The target is a MarR family transcriptional regulator (transcriptional regulator for hemolysin) from Desulfobaculum.

Target sequence: MGKGKVEPLEDAPLNLGYAVADVAKSWRSLLDEKMKPLGMSGARWIALICLHDFGPTSQKELAEAIGVEGPTLVRLLDRLEQDGWVKRKVCPTDRRVKMIEIQEKAYAFLDQFINIAQGIKDCITKDIPSKDLMTTLSVLITLRDRLHELNSTST

Starting minibinder sequence: QKFFSFSDLSLFAYLVLPFDTLEELFKKARKEAKSSGDHGSFFKFFRKSFDELLEELEKELKE

Predicted starting complex, target first:
Amino acid sequence: MGKGKVEPLEDAPLNLGYAVADVAKSWRSLLDEKMKPLGMSGARWIALICLHDFGPTSQKELAEAIGVEGPTLVRLLDRLEQDGWVKRKVCPTDRRVKMIEIQEKAYAFLDQFINIAQGIKDCITKDIPSKDLMTTLSVLITLRDRLHELNSTST
Amino acid sequence: QKFFSFSDLSLFAYLVLPFDTLEELFKKARKEAKSSGDHGSFFKFFRKSFDELLEELEKELKE
């Protein structure tokens, strides 16, 4: 199979799975580089983006969304709460559950994130038809949904 | 999670969609997922709204 007919710049095999992973990693890495001068690197800014996008979220749900272990998330949230970015509250219906909410301080950061992300987006999507980008996202969503279904039924 | 956490797919959406459009889709998904309380429900509703957007755009292109 012709997998791994890589560009001269990369010596890794190219298939859909690796290409998607490489783009996600590269995009996240570039955003992380831009977030560092704002005092936001690693999982810190990703957690804030997820909380903004999802709304109030449990610690368990946030750990799963970010892809970190629970103890790692606890340490991350301790720092974010100490710095005033988030607040944890006991769930009214289940006192074993803590819900995490983004705080007003984070909105200024989110605006900066959007501006930075827009600049990168303008650069790397130049001359790519919007239809192709939207089709790509549609395919990725479909693949994710099917993978989630398989994981749910394989237990 | 390895390669395809929900955060990775969310970041792809930021790359692909106009931010105003993305915010509208997220807002709609948050509202619908609120009563479910399940993280997976948020993405299900996001996908539904995104698919409706694609269908609308395809109709306009046929004009």

Every structure and binding effect described here is a computed prediction, and none has been measured.

## Mutant 1: F6L, F19K

Making the replacements F6L and F19K in the binder is predicted to strengthen binding. Leu6, in the first helix, stays against target Ala65, adds a backbone hydrogen bond to it, and trades target Phe54 for Arg144. In the second helix, Lys19 keeps the old ring's packing on target Ile114 and Gln118, leaves Ala117 and Lys121, and hydrogen-bonds to Asn115 and Gln118. Lysine may suit this partly polar patch because it has a greasy stem and a charged tip. This mutant becomes the parent sequence.

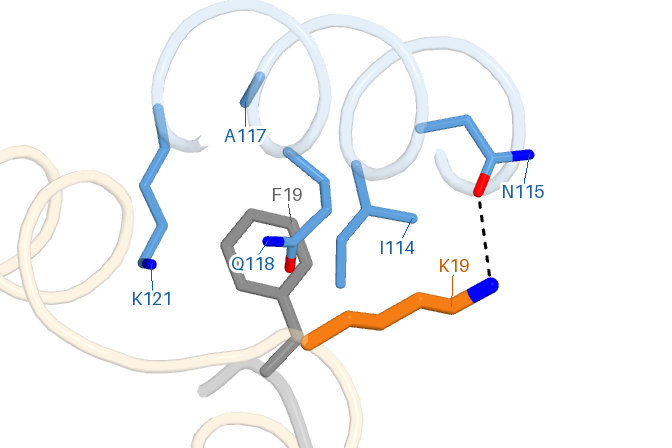
F19K near target Ile114, Asn115, Gln118 and Lys121, with the old side chain gray, the new one orange and target residues blue. Here and below, any dashes link polar atoms that lie close in one sampled model; only those that persist from model to model count as bonds in the text.

## Mutant 2: D8I, E58Y

D8I with E58Y is predicted to be strongly deleterious. Binder Asp8 forms a salt bridge with target Arg28, whereas isoleucine only grazes Ala24. In the third helix, Tyr58 stays on target Lys131 and adds a hydrogen bond to Thr135. The lost charge pair is the likelier cost, and the parent sequence is kept.

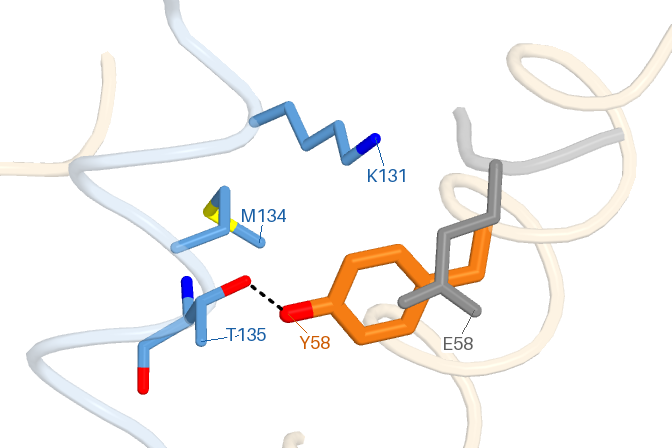
E58Y beside target Lys131, Met134 and Thr135.

## Mutant 3: Y14K, L15M

The first-helix pair Y14K and L15M is predicted to be beneficial. Binder Tyr14 hydrogen-bonds to target Asp53. Lysine turns that into a salt bridge while packing on target Phe113 and Ile114, and its backbone bonds to Gln118. Met15 retains leucine's contacts with target Trp27 and Ile124, though not Lys121. The new charge pair plausibly helps, and both replacements join the parent sequence.

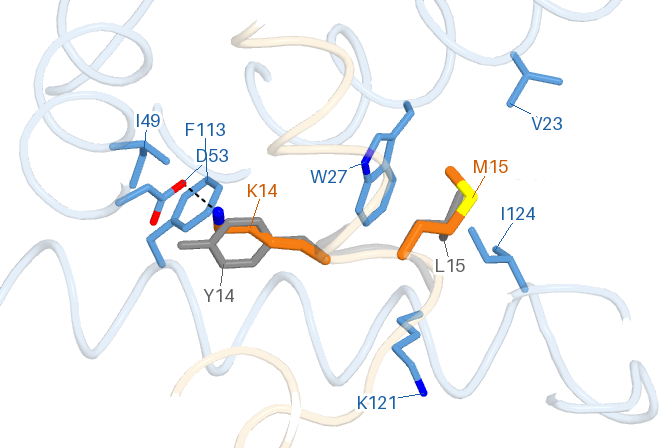
Y14K and L15M among target Trp27, Asp53, Phe113 and Ile124.

## Mutant 4: S7F, D51Q

Combining S7F and D51Q is predicted to weaken binding sharply. Binder Ser7 hydrogen-bonds to target Arg28 and the backbone of Ala65. Phenylalanine reaches target Trp45, Ile46, Ile49 and Cys50, but cannot make those side-chain bonds. Gln51 bonds to target Ser138, which aspartate hardly reaches. Serine's polar links may be worth more than the added packing. Neither replacement is kept.

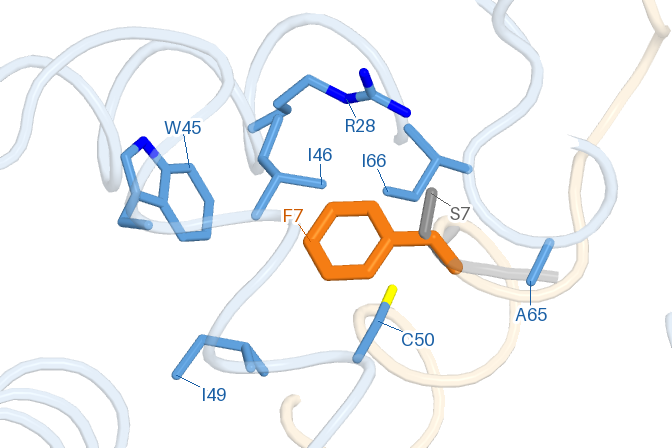
S7F with target Arg28, Trp45, Ile46, Ile49 and Ala65.

## Mutant 5: K14E, F42Y

K14E and F42Y are predicted to be highly deleterious, leaving no reliable model of the complex. Glutamate would put a negative charge where binder Lys14 pairs with target Asp53, so repulsion is a reasonable suspect. Tyr42 also adds a hydroxyl to a ring that rests on target Asp53 and Phe54. The parent sequence stands.

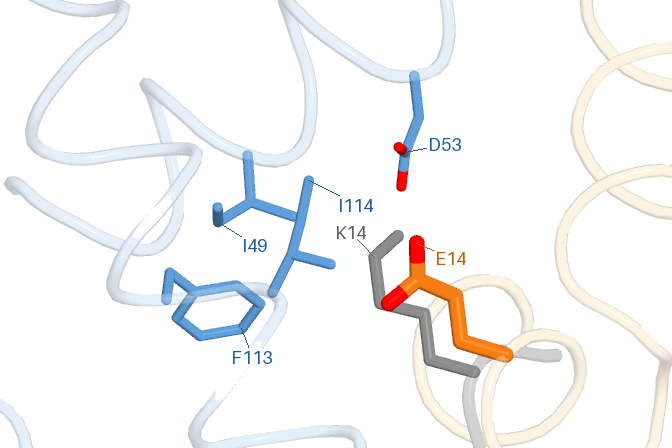
K14E near target Ile49, Asp53, Phe113 and Ile114.

## Mutant 6: F12R, L57E

With F12R and L57E, binding is predicted to weaken greatly, and the binder's placement becomes uncertain. Its Phe12 normally sits among target Val23, Ala24, Trp27 and Leu140, probably a poor home for a charge. The mutant also removes the leucine that packs on target Lys131, and is discarded.

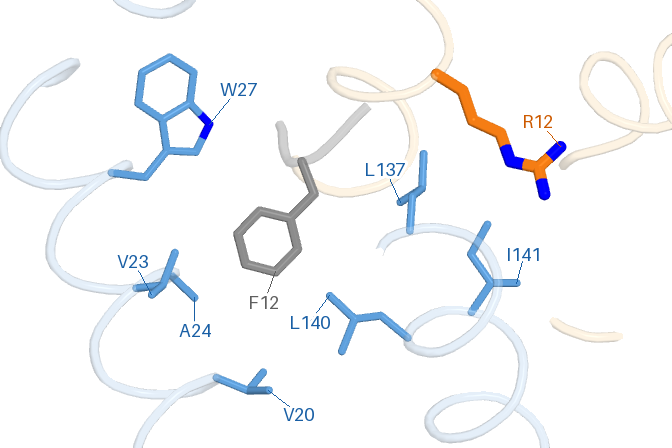
F12R, laid onto the earlier design's pose, among target Val23, Ala24, Trp27 and Leu140.

## Mutant 7: R47E, L57D

R47E plus L57D is predicted to be markedly deleterious. Glu47 still touches target Ile141, but arginine's hydrogen bond to Thr142 is gone and its salt bridge with Asp145 becomes a meeting of like charges. Asp57 loses leucine's hold on target Lys131. Both changes could contribute, and neither is retained.

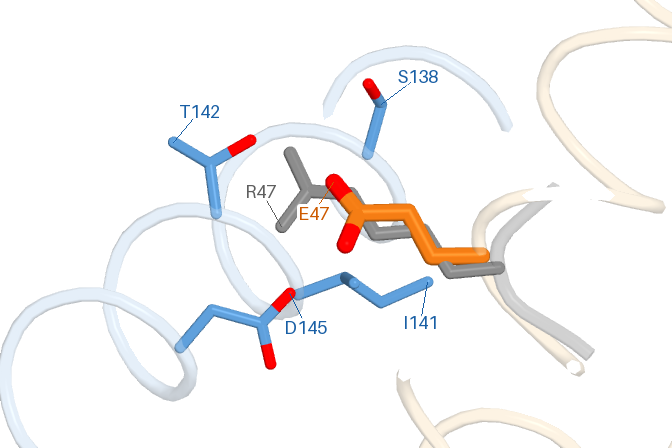
R47E facing target Ile141, Thr142 and Asp145.

## Mutant 8: S10D, F12A, F46V, L54R

Together, S10D, F12A, F46V and L54R are predicted to weaken binding severely, with no dependable pose. Asp10 would put an acid where serine bonds to target Asp53. Ala12 and Val46 remove rings from target Trp27 and Ile141 respectively, and Arg54 brings charge to target Met134. Any of these could be responsible, and all are dropped.

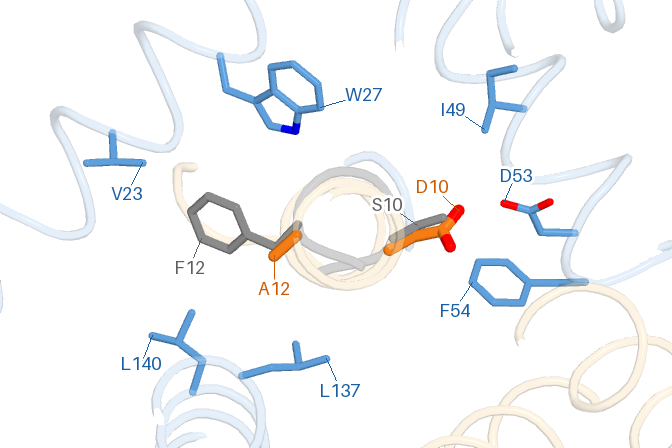
F12A and S10D near target Val23, Trp27, Asp53 and Phe54.

## Mutant 9: L9I, P18L

L9I and P18L are predicted to be very deleterious, and the complex cannot be modelled with confidence. Binder Leu9 packs on target Ile141 and Arg144, while Pro18 only brushes Gln118 and Lys121. Isoleucine branches closer to the backbone and may fit poorly, and losing proline could loosen the loop after the first helix. The parent sequence is unchanged.

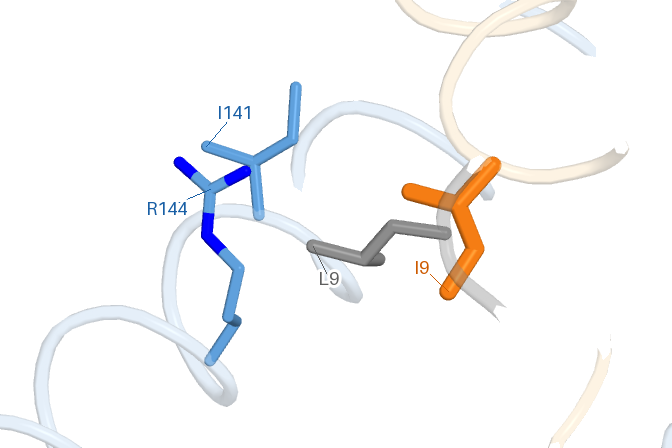
L9I beside target Ile141 and Arg144.

## Mutant 10: F12L, H39Y

The predicted effect of F12L with H39Y is neutral. Leu12 only skims target Trp27, Leu137 and Leu140, where phenylalanine is well packed. Tyr39 leaves histidine's partner, target Met99, for Phe54, Thr57 and Ala65, and bonds to the Gly55 backbone. A loss and a gain may cancel, or both may be minor. The parent sequence stays.

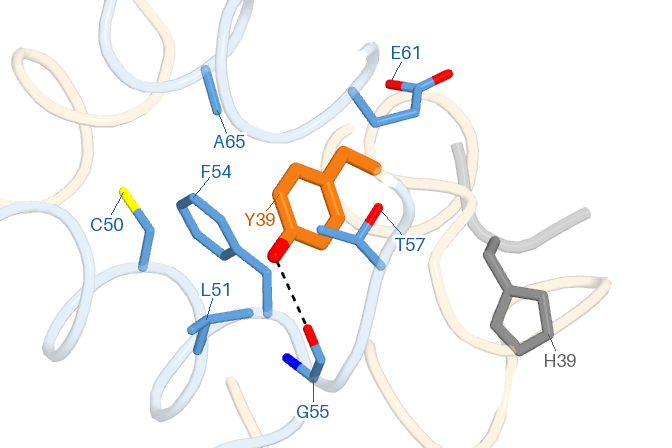
H39Y, with the old binder laid onto the new pose, near target Phe54, Gly55, Thr57 and Ala65.

## Mutant 11: L6K, S7D, M15K, V16E

Introducing L6K, S7D, M15K and V16E is predicted to weaken binding drastically, and no trustworthy pose emerges. Three charges replace binder side chains on largely hydrophobic surfaces: Leu6 on target Phe54, Met15 on Trp27 and Ile124, and Val16 on Leu133, Met134 and Leu137. Asp7 also removes serine's hydroxyl. Burying so much charge is probably costly, and the mutant is set aside.

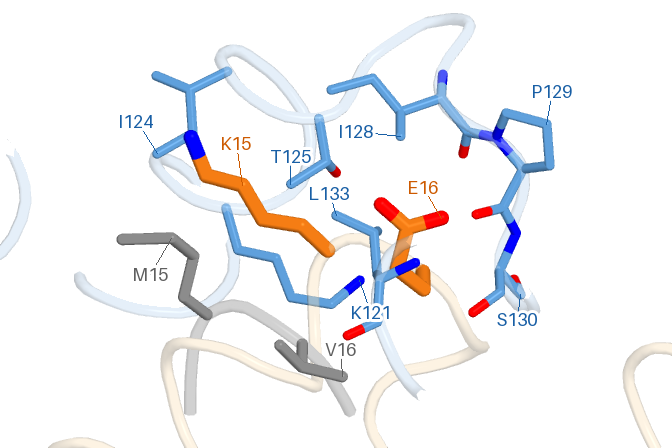
M15K and V16E, laid onto the earlier design's pose, near target Lys121, Ile124, Thr125 and Leu133.

## Mutant 12: F4M, S5T, F26L, L54V

F4M, S5T, F26L and L54V are predicted to be strongly deleterious as a group. Met4 keeps target Arg144 but swaps Val20 for Leu140, and Val54 scarcely reaches target Met134, on which leucine packs. Thr5 and Leu26 preserve the contacts with target Ala65 and Asp53 respectively. Poorer packing at binder position 4 or 54 may explain the result. None is kept.

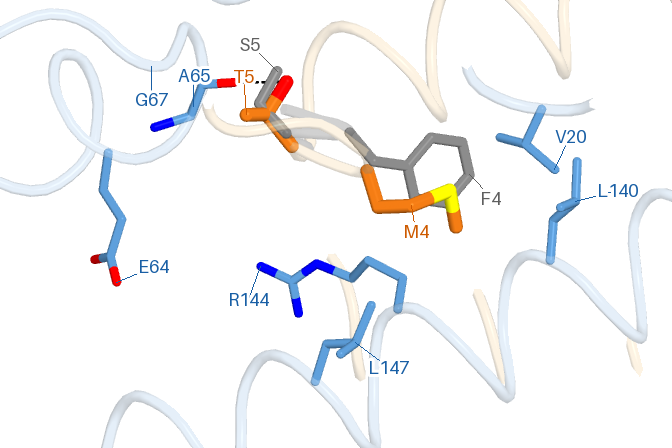
F4M and S5T with target Val20, Ala65, Leu140 and Arg144.

## Mutant 13: L6Y, K14W, G40R, F50V

The set L6Y, K14W, G40R and F50V is predicted to weaken binding. Trp14 stays on target Phe113 and Ile114, but offers Asp53 a hydrogen bond in place of a salt bridge. Tyr6 loses target Phe54, and the smaller Val50 loses Met134. Arg40 gains a bond to target His148, apparently too little to compensate, so the parent sequence remains.

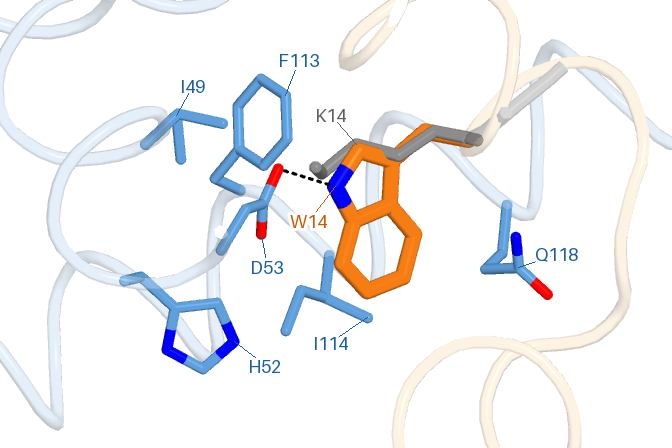
K14W near target Asp53, Phe113, Ile114 and Gln118.

## Mutant 14: F4Y, F46L

Pairing F4Y with F46L is predicted to be heavily deleterious. Tyr4, ahead of the first helix, keeps target Val20 but exchanges Arg144 for Leu147. Leu46 loses phenylalanine's contact with target Ile141, and might also support the binder's own helices less well. Both replacements are dropped.

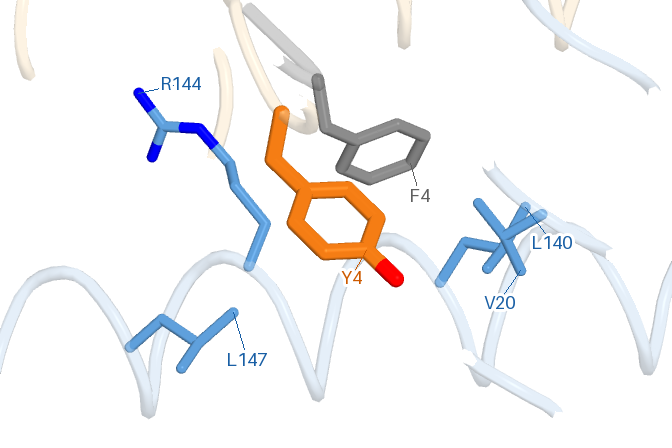
F4Y among target Val20, Leu140, Arg144 and Leu147.

## Mutant 15: L9I, L22A

L9I, now with L22A, is predicted to weaken binding substantially. Ile9 touches target Ile141 and Arg144 just as leucine does, and Ala22 gives up only a faint contact with target Ile114. These contacts do not explain so large an effect, though both mutants containing Ile9 fare badly. The parent sequence is retained.

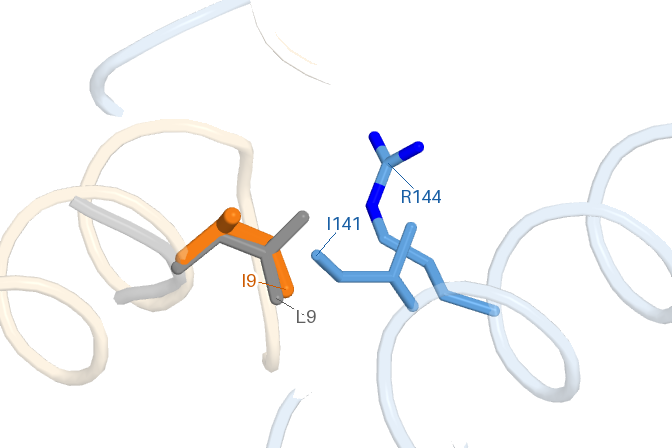
L9I against target Ile141 and Arg144.

## Mutant 16: S5T, H39Y, D51Q, E58I

Making S5T, H39Y, D51Q and E58I together is predicted to be beneficial. Thr5 keeps serine's bond to the target's Ala65 backbone, and Tyr39 touches target Cys91 instead of Met99. Binder Asp51 and Glu58 make only glancing contacts, whereas Gln51 hydrogen-bonds to target Ser138 and Thr142, and Ile58 packs on Lys131, Met134 and Thr135.

A better-seated third helix seems a likely explanation, but no single replacement can take the credit. The first three also appear in mutants that bring no gain, so context may matter. All four enter the parent sequence.

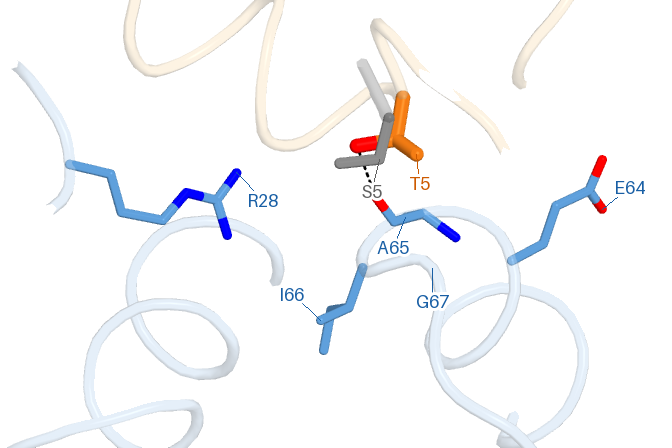
S5T near target Glu64, Ala65, Ile66 and Gly67.

## Mutant 17: L11F, M15A, R47A, F50Y

Binding is predicted to weaken considerably with L11F, M15A, R47A and F50Y. Phe11 gains target Leu31 and Ile46 but loses the backbone bond to Trp27, while Ala15 no longer reaches target Val23 or Ile124. Ala47 forfeits the salt bridge with target Asp145. Tyr50 adds packing and a bond to the target's Met134 backbone, yet the two truncations probably cost more. The mutant is not adopted.

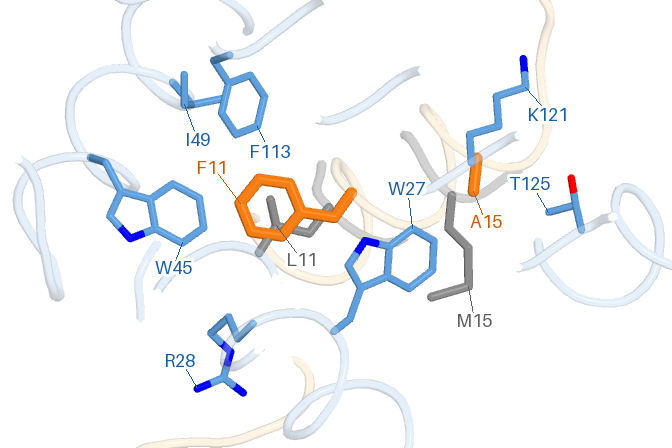
L11F and M15A near target Trp27, Arg28, Trp45 and Lys121.

## Mutant 18: L9W, F46V

L9W with F46V is predicted to be sharply deleterious. Trp9 extends leucine's contact with target Ile141 to Leu137, Leu140 and Arg144, and Val46 still touches target Phe54. However, binder Lys14 loses target Ile114 and binder Val16 loses Met134, so the larger ring may displace the first helix. The parent sequence is kept.

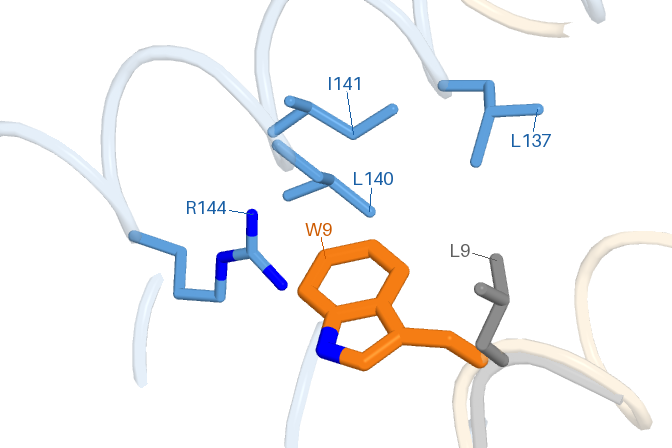
L9W among target Leu137, Leu140, Ile141 and Arg144.

## Mutant 19: F4M, S10V, K14Y, L54V

F4M, S10V, K14Y and L54V are predicted to weaken binding greatly. Val10 packs on target Phe54 but cannot hydrogen-bond to Asp53, and Tyr14 reduces the salt bridge with that same aspartate to a hydrogen bond. Met4 loses target Arg144, and Val54 withdraws from Leu137 and Ser138, hardly meeting Met134. These losses probably add up, and none of the replacements is kept.

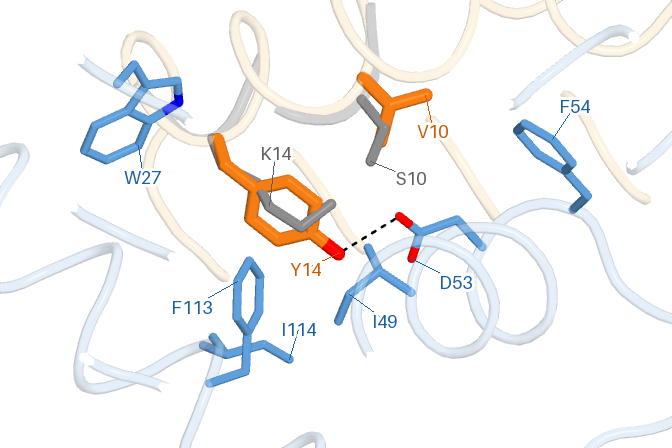
K14Y and S10V near target Asp53, Phe54, Phe113 and Ile114.

## What this target wants

The best design is mutant 16, which carries S5T, F6L, Y14K, L15M, F19K, H39Y, D51Q and E58I. Its interface is modelled confidently, and it is predicted to bind far more strongly than the starting binder.

Final sequence: QKFFTLSDLSLFAKMVLPKDTLEELFKKARKEAKSSGDYGSFFKFFRKSFQELLEELIKELKE

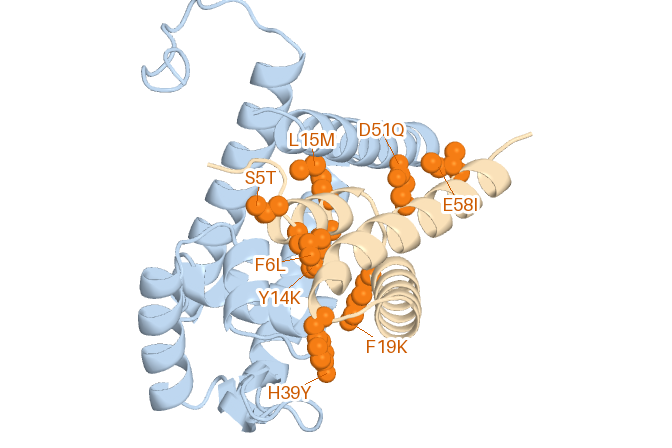
The final complex, with the target pale blue, the binder pale orange and side chains that differ from the start as orange spheres.

Because every mutant combines replacements, preferences at single positions are inferences. The predictions favor a first helix with well-placed polar groups: binder Ser7 and Asp8 for target Arg28, and binder Ser10 and Lys14 for target Asp53. Around these they favor hydrophobic side chains, with Phe4 on target Leu140 and Arg144, Leu6 on Phe54, Leu9 on Ile141, Leu11 on Trp45, Met15 on Trp27 and Val16 on Leu133, Met134 and Leu137. Binder position 12 appears to need a sizeable hydrophobic residue, and lysine suits position 19 beside target Gln118.

Along the third helix, the predictions favor keeping binder Phe46, Arg47 opposite target Asp145, and Gln51 by target Ser138 and Thr142. Binder Phe50, Leu54, Leu57 and Ile58 cover the target surface from Lys131 to Ile141.

They disfavor acids facing target Asp53 or Asp145, charges on the hydrophobic patches, and shrinking binder positions 15, 46, 50 or 54. Extra bulk is no guarantee either: mutants with aromatic rings at binder position 7 or 9 touch more of the target there, yet are predicted to bind much more weakly.